Designing a helical minibinder against PhoB

A loop methionine beside a cluster of acidic side chains is the landmark of this site on PhoB, the phosphate regulon transcriptional regulatory protein from Candidatus Woesebacteria. All structures here are modelled, and every verdict on binding comes from a computed assessment of the interface, not an experiment.

Target sequence: MEEDKKKTVLVIEDEIVLRDLIVEKLEETSVETIVASTAQEGELKIKEQHPSLILLDIMLPGGMNGFDLLEQLKRDPILKSIPVIVLTNLSTEHKTATEIGAIDYIVKSNISLDEVALKVKNHLQ

Starting binder: MAKRKSREELLQIVLELAEKFAERFLRELERRGGSEDAAEIFLEFFEEMMEEAAKEELPDEFFALLVRTFIKNAEYVAARYRRRRRR

Binder helix 1 runs past target Leu18, Leu21 and Ser109. Helix 3 crosses target Val17, the acidic Asp14 and Glu15, and that methionine, Met59, to reach Glu93. Each candidate is made from, and compared with, the best design so far.

1. R7Y/R68Y/K72R/N73F ranks far worse, and the model cannot place the binder reliably. All four original residues touched the target, with Arg68 and Lys72 pairing with its Glu15 and Asp14. Disturbing those salt bridges may contribute, but no substitution can be singled out.

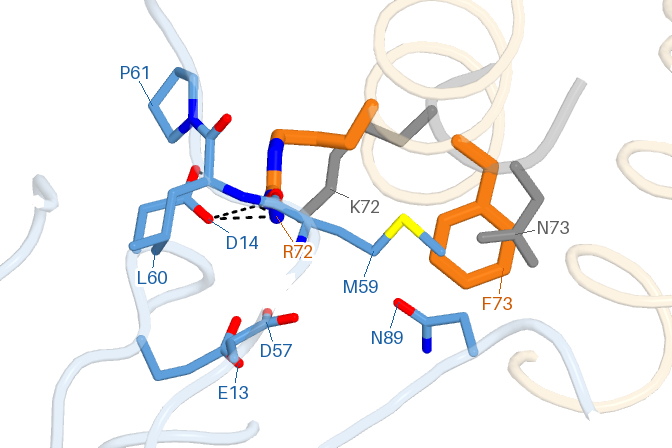
K72R/N73F near target Asp14, Met59 and Asn89, with old side chains gray, new ones orange and target residues blue. Throughout, dashed lines are the polar contacts of just the one model drawn; the text goes by what most predictions agree on, which may be fewer bonds.

2. L65M is predicted to strengthen binding and is kept. On helix 3, methionine lies against target Glu15 and Val17, as leucine did. Its flexibility may let the binder settle differently, since binder Lys72 gains a hydrogen bond to the target's Met59 backbone and binder Glu19 reaches target Asn89.

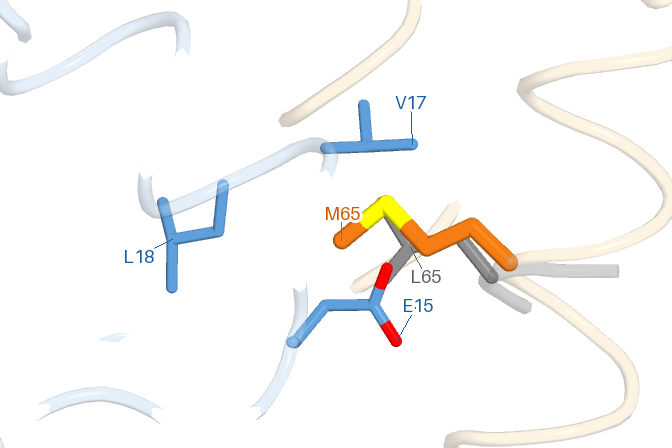
L65M beside target Glu15, Val17 and Leu18.

3. L11I/Q12R/R68K ranks worse. Binder Arg12 hydrogen-bonds to the backbone of target Ile111, and Lys68 preserves the salt bridge. However, as Ile11 meets target Val17, binder Glu61 and Met65 leave it, a loss that may outweigh the new bond.

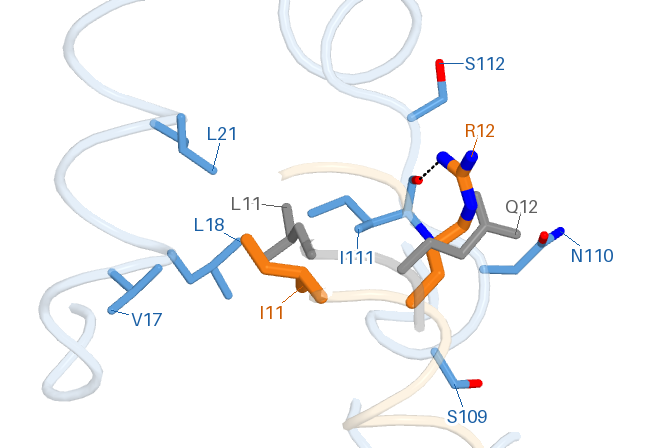
L11I/Q12R with target Val17, Leu21 and Ile111.

4. With E8K/E19R/T69S/K72I, predicted binding is much weaker and no dependable pose emerges. Isoleucine cannot reproduce binder Lys72's salt bridges to target Asp14 and Asp57. That is one plausible cause, alongside two charge reversals on helix 1.

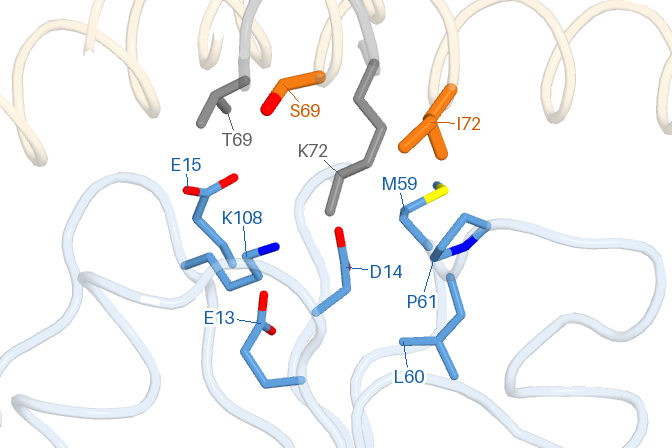
T69S/K72I near target Asp14, Glu15 and Met59.

5. V77L/A79E leaves the ranking about level and is not adopted. Late in helix 3, Leu77 reaches target Leu90, while Glu79 finds no lasting partner. The added hydrophobic contact may be offset by binder Glu19 slipping off target Asn89.

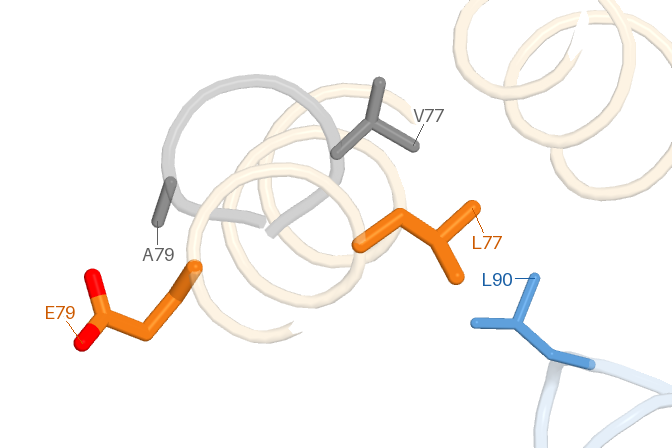
V77L/A79E with target Leu90.

6. E8K/F62M is computed to be strongly unfavorable. Binder positions 8 and 62 still touch target Leu113 and Val17 respectively, so the contacts do not explain the drop. A positive charge near target Lys25, or the loss of the aromatic ring, could be responsible.

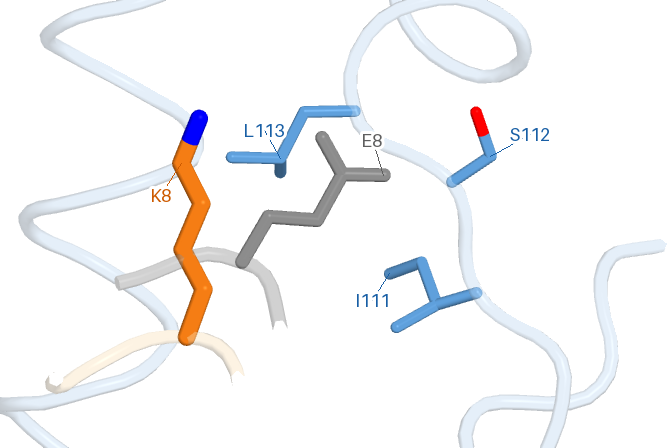
E8K beside target Ile111, Ser112 and Leu113.

7. L11A/E19G/N73D ranks better and becomes the best design so far. The smaller residues surrender most of their contacts, including a hydrogen bond to target Ser109. In exchange, Asp73 rests on target Met59, and both it and the binder's Leu15 backbone hydrogen-bond to target Asn89. Trimming helix 1 may permit a closer approach to that loop.

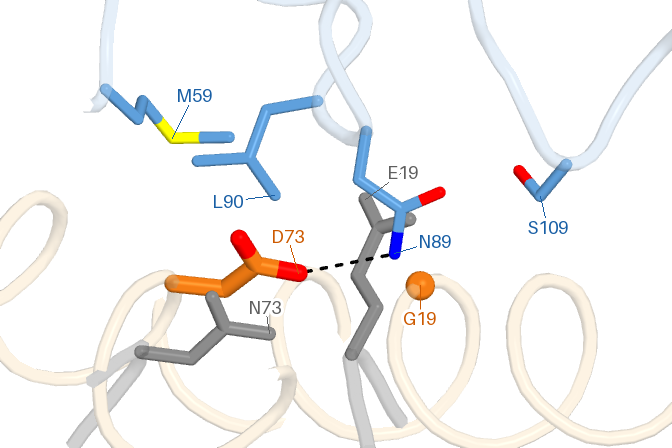
E19G/N73D with target Met59, Asn89 and Ser109.

8. L15I/E16R/E61F/R68D is predicted to weaken binding. The first three positions largely keep their neighbors, but Asp68 loses the salt bridge to target Glu15. An acid facing this acidic patch is the likeliest liability, despite a new pairing of binder Arg7 with target Glu24.

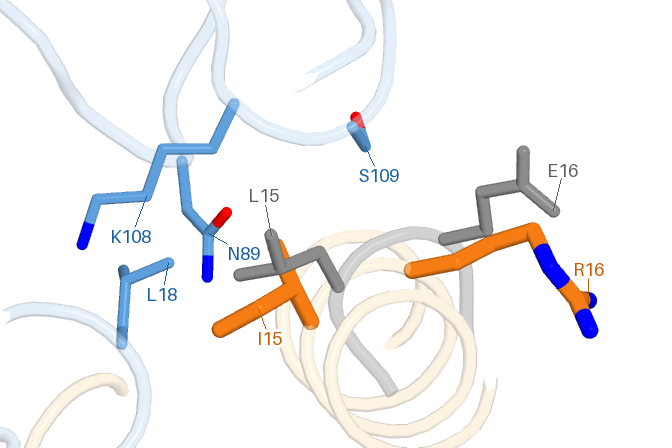
L15I/E16R near target Leu18, Lys108 and Ser109.

9. L26M/M65K/K72P is far inferior by the score, and its placement is uncertain. Proline removes binder Lys72's salt bridges and probably distorts helix 3, while Lys65 brings a charge to a position that covered the target's nonpolar Val17.

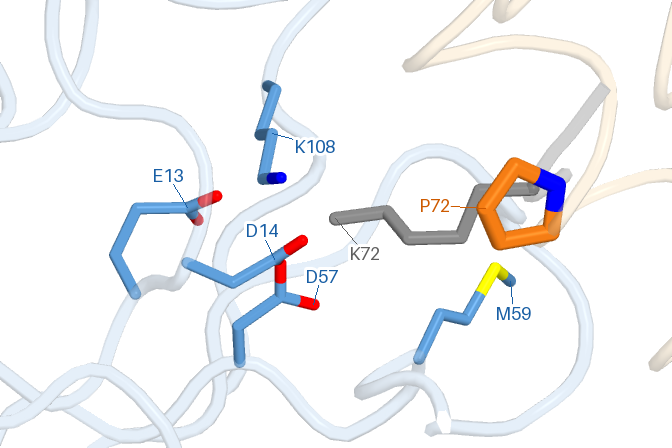
K72P with target Glu13, Asp14 and Asp57.

10. G19S/A22Y/E23S makes no appreciable difference to predicted binding and is set aside. On helix 1, Ser19 hydrogen-bonds to target Ser109 and Tyr22 covers target Leu90. Hydrogen bonds to target Asn89, Ser91 and Glu93 disappear, so gains and losses seem to cancel.

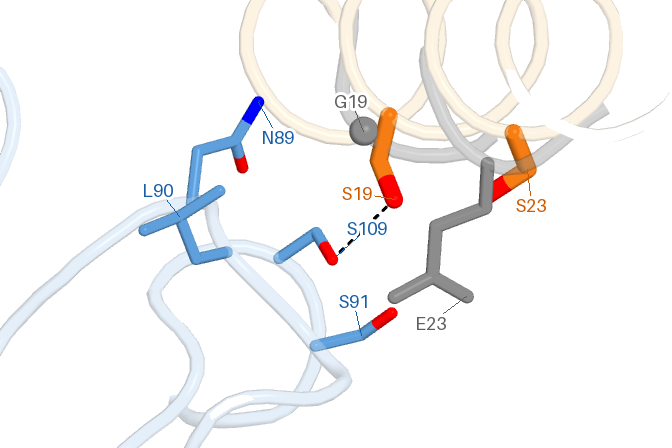
G19S/E23S near target Ser91 and Ser109.

11. A11H/L15E/E23Q/D73N ranks much worse. His11 adds contact with the target's leucines, but Glu15 on the binder abandons target Leu18, and Gln23 loses the hydrogen bonds to target Ser91. Putting a carboxylate in a leucine's partly hydrophobic seat probably carries a desolvation cost.

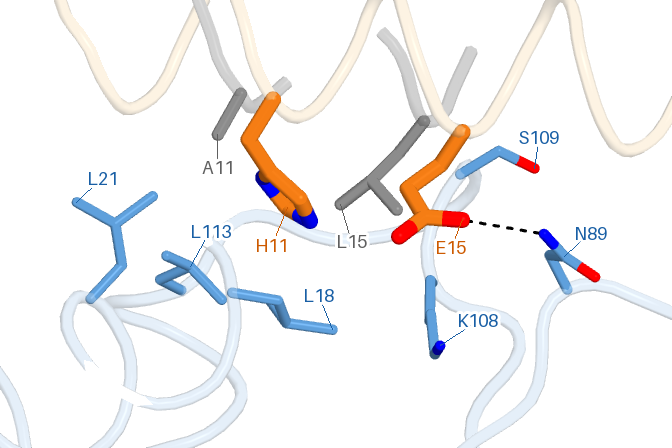
A11H/L15E with target Leu18, Leu21 and Lys108.

12. For L15G/A18I/M65F/R80K, predicted binding is weaker. Phe65 extends to target Leu18, and Lys80 retains the salt bridge to target Glu93 but not the hydrogen bond to Thr92. Glycine gives up the packing of binder Leu15 and may also loosen helix 1.

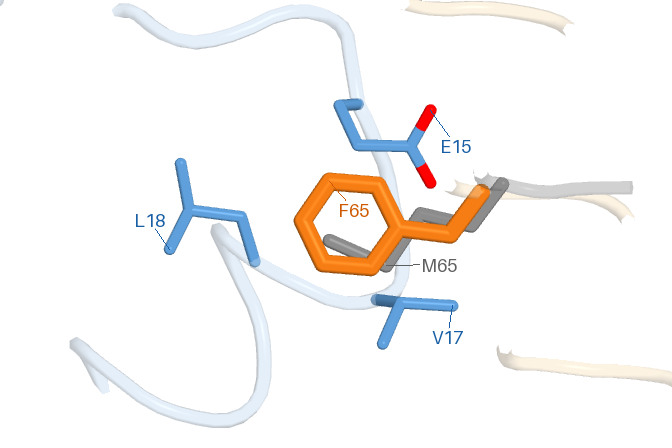
M65F beside target Glu15, Val17 and Leu18.

13. A11G/L15F/Y76E/R80W is predicted to weaken binding greatly. Gly11 makes no steady contact, and Phe15 leaves target Ser109. On helix 3, Glu76 loses target Met59 and sits near target Glu93, with which Trp80 cannot form a salt bridge. Exchanging attraction for repulsion there plausibly contributes.

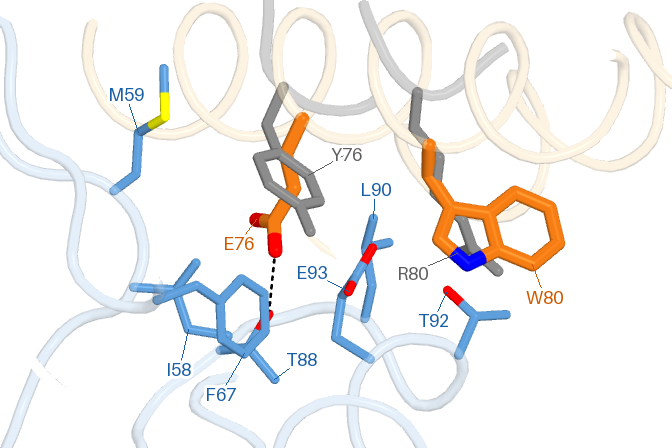
Y76E/R80W near target Met59, Thr92 and Glu93.

14. A22L/A74G is superior by the score and is carried forward. Where alanine only grazed target Leu90, Leu22 lies against both it and Met59. Binder Tyr76 also trades target Glu93 for Asn65. Since Gly74 has no steady partner, the added hydrophobic packing is the likelier explanation, though neither substitution is tested alone.

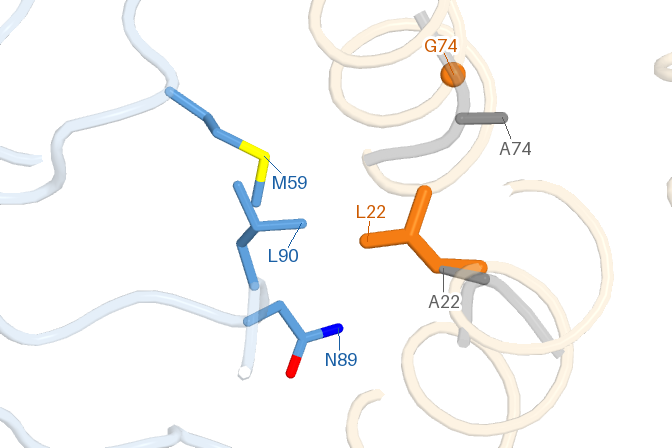
A22L/A74G with target Met59, Asn89 and Leu90.

15. Q12N/L26S/R68A ranks far worse. The shorter Asn12 misses glutamine's hydrogen bond to the target's Ser109 backbone, Ser26 loses a glancing contact, and Ala68 cannot pair with target Glu15. Losing a polar anchor on each contacting helix may explain the size of the drop.

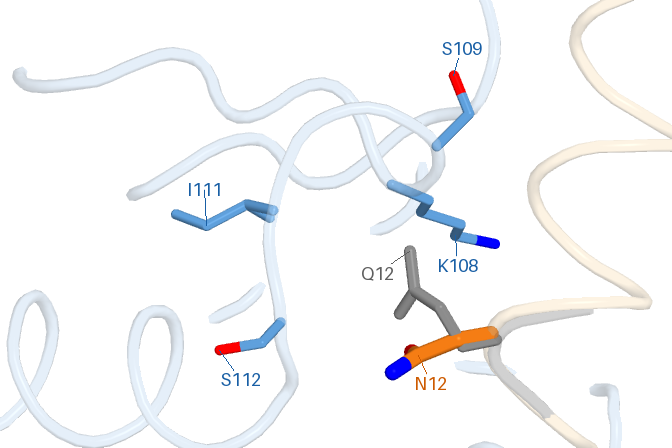
Q12N beside target Ser109 and Ile111.

16. E8T/I13V/E16Q/A18I is computed to be favorable and is retained. Thr8 swaps a salt bridge with target Lys25 for packing and removes a like charge near target Asp114. Gln16 and Ile18 settle against target Ser109 and Asn89, while Val13 stays out of contact. Binder Thr69 also gains a hydrogen bond to target Glu15, so several modest gains may add up.

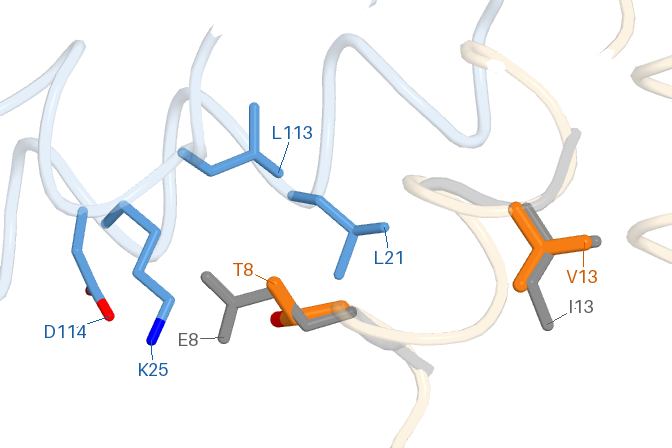
E8T/I13V with target Lys25, Leu113 and Asp114.

17. T8W/A11L/L22F gives weaker predicted binding. Trp8 and Leu11 add contacts around target Leu21, but Phe22 lets go of target Asn89 and Leu90, and binder Leu15, Gln16 and Leu26 each lose packing. The extra bulk may lever part of helix 1 away.

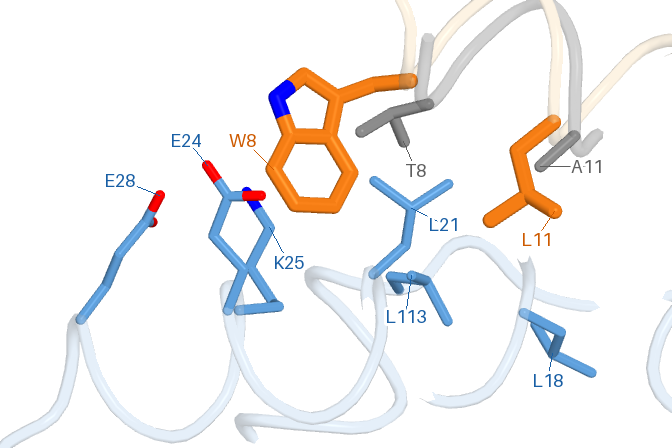
T8W/A11L near target Leu21, Lys25 and Leu113.

18. K72I/D73L is inferior by the score. Both new side chains touch target Met59, but the hydrogen bonds to its backbone and to target Asn89 vanish, as does the salt bridge to target Asp14. Hydrophobic contact apparently cannot replace polar bonding around this methionine.

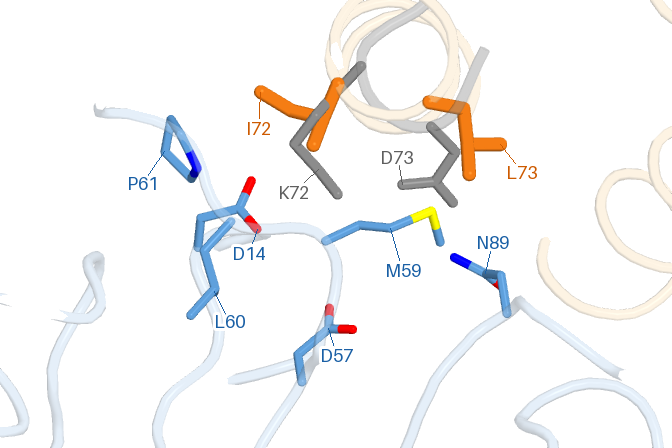
K72I/D73L with target Asp14, Met59 and Asn89.

The best design overall is candidate 16, which ranks far better than the start and has a confidently predicted interface. It carries E8T/L11A/I13V/E16Q/A18I/E19G/A22L/L65M/N73D/A74G.

Final binder: MAKRKSRTELAQVVLQLIGKFLERFLRELERRGGSEDAAEIFLEFFEEMMEEAAKEELPDEFFAMLVRTFIKDGEYVAARYRRRRRR

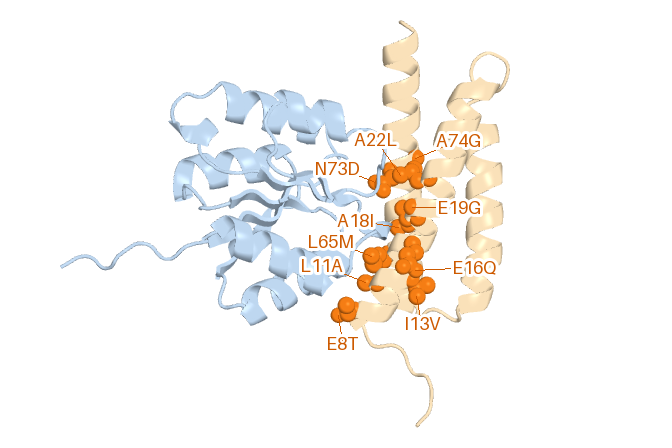
The final complex, with the target pale blue, the binder pale orange and side chains that differ from the start as orange spheres.

The predictions favor a helix 3 that answers the target's acids with positive charge: Arg68 for target Glu15, Lys72 for target Asp14, and Arg80 and Arg84 for target Glu93. Binder Phe62 and Met65 cover target Val17, while Asp73 and Tyr76 lie against target Met59, the aspartate also bonding to target Asn89. On helix 1, they favor leucines at 15 and 22 for hydrophobic packing, Gln12 to reach the target backbone, neutral Thr8, Gln16 and Ile18, and small residues at 11 and 19.

Candidates fare worse when they replace binder Leu15, Arg68 or Lys72, put an acid at 68 or 76, place lysine at 8, or add bulk at 8 and 11. Only L65M is tested alone, so the other preferences are inferences from substitutions made together.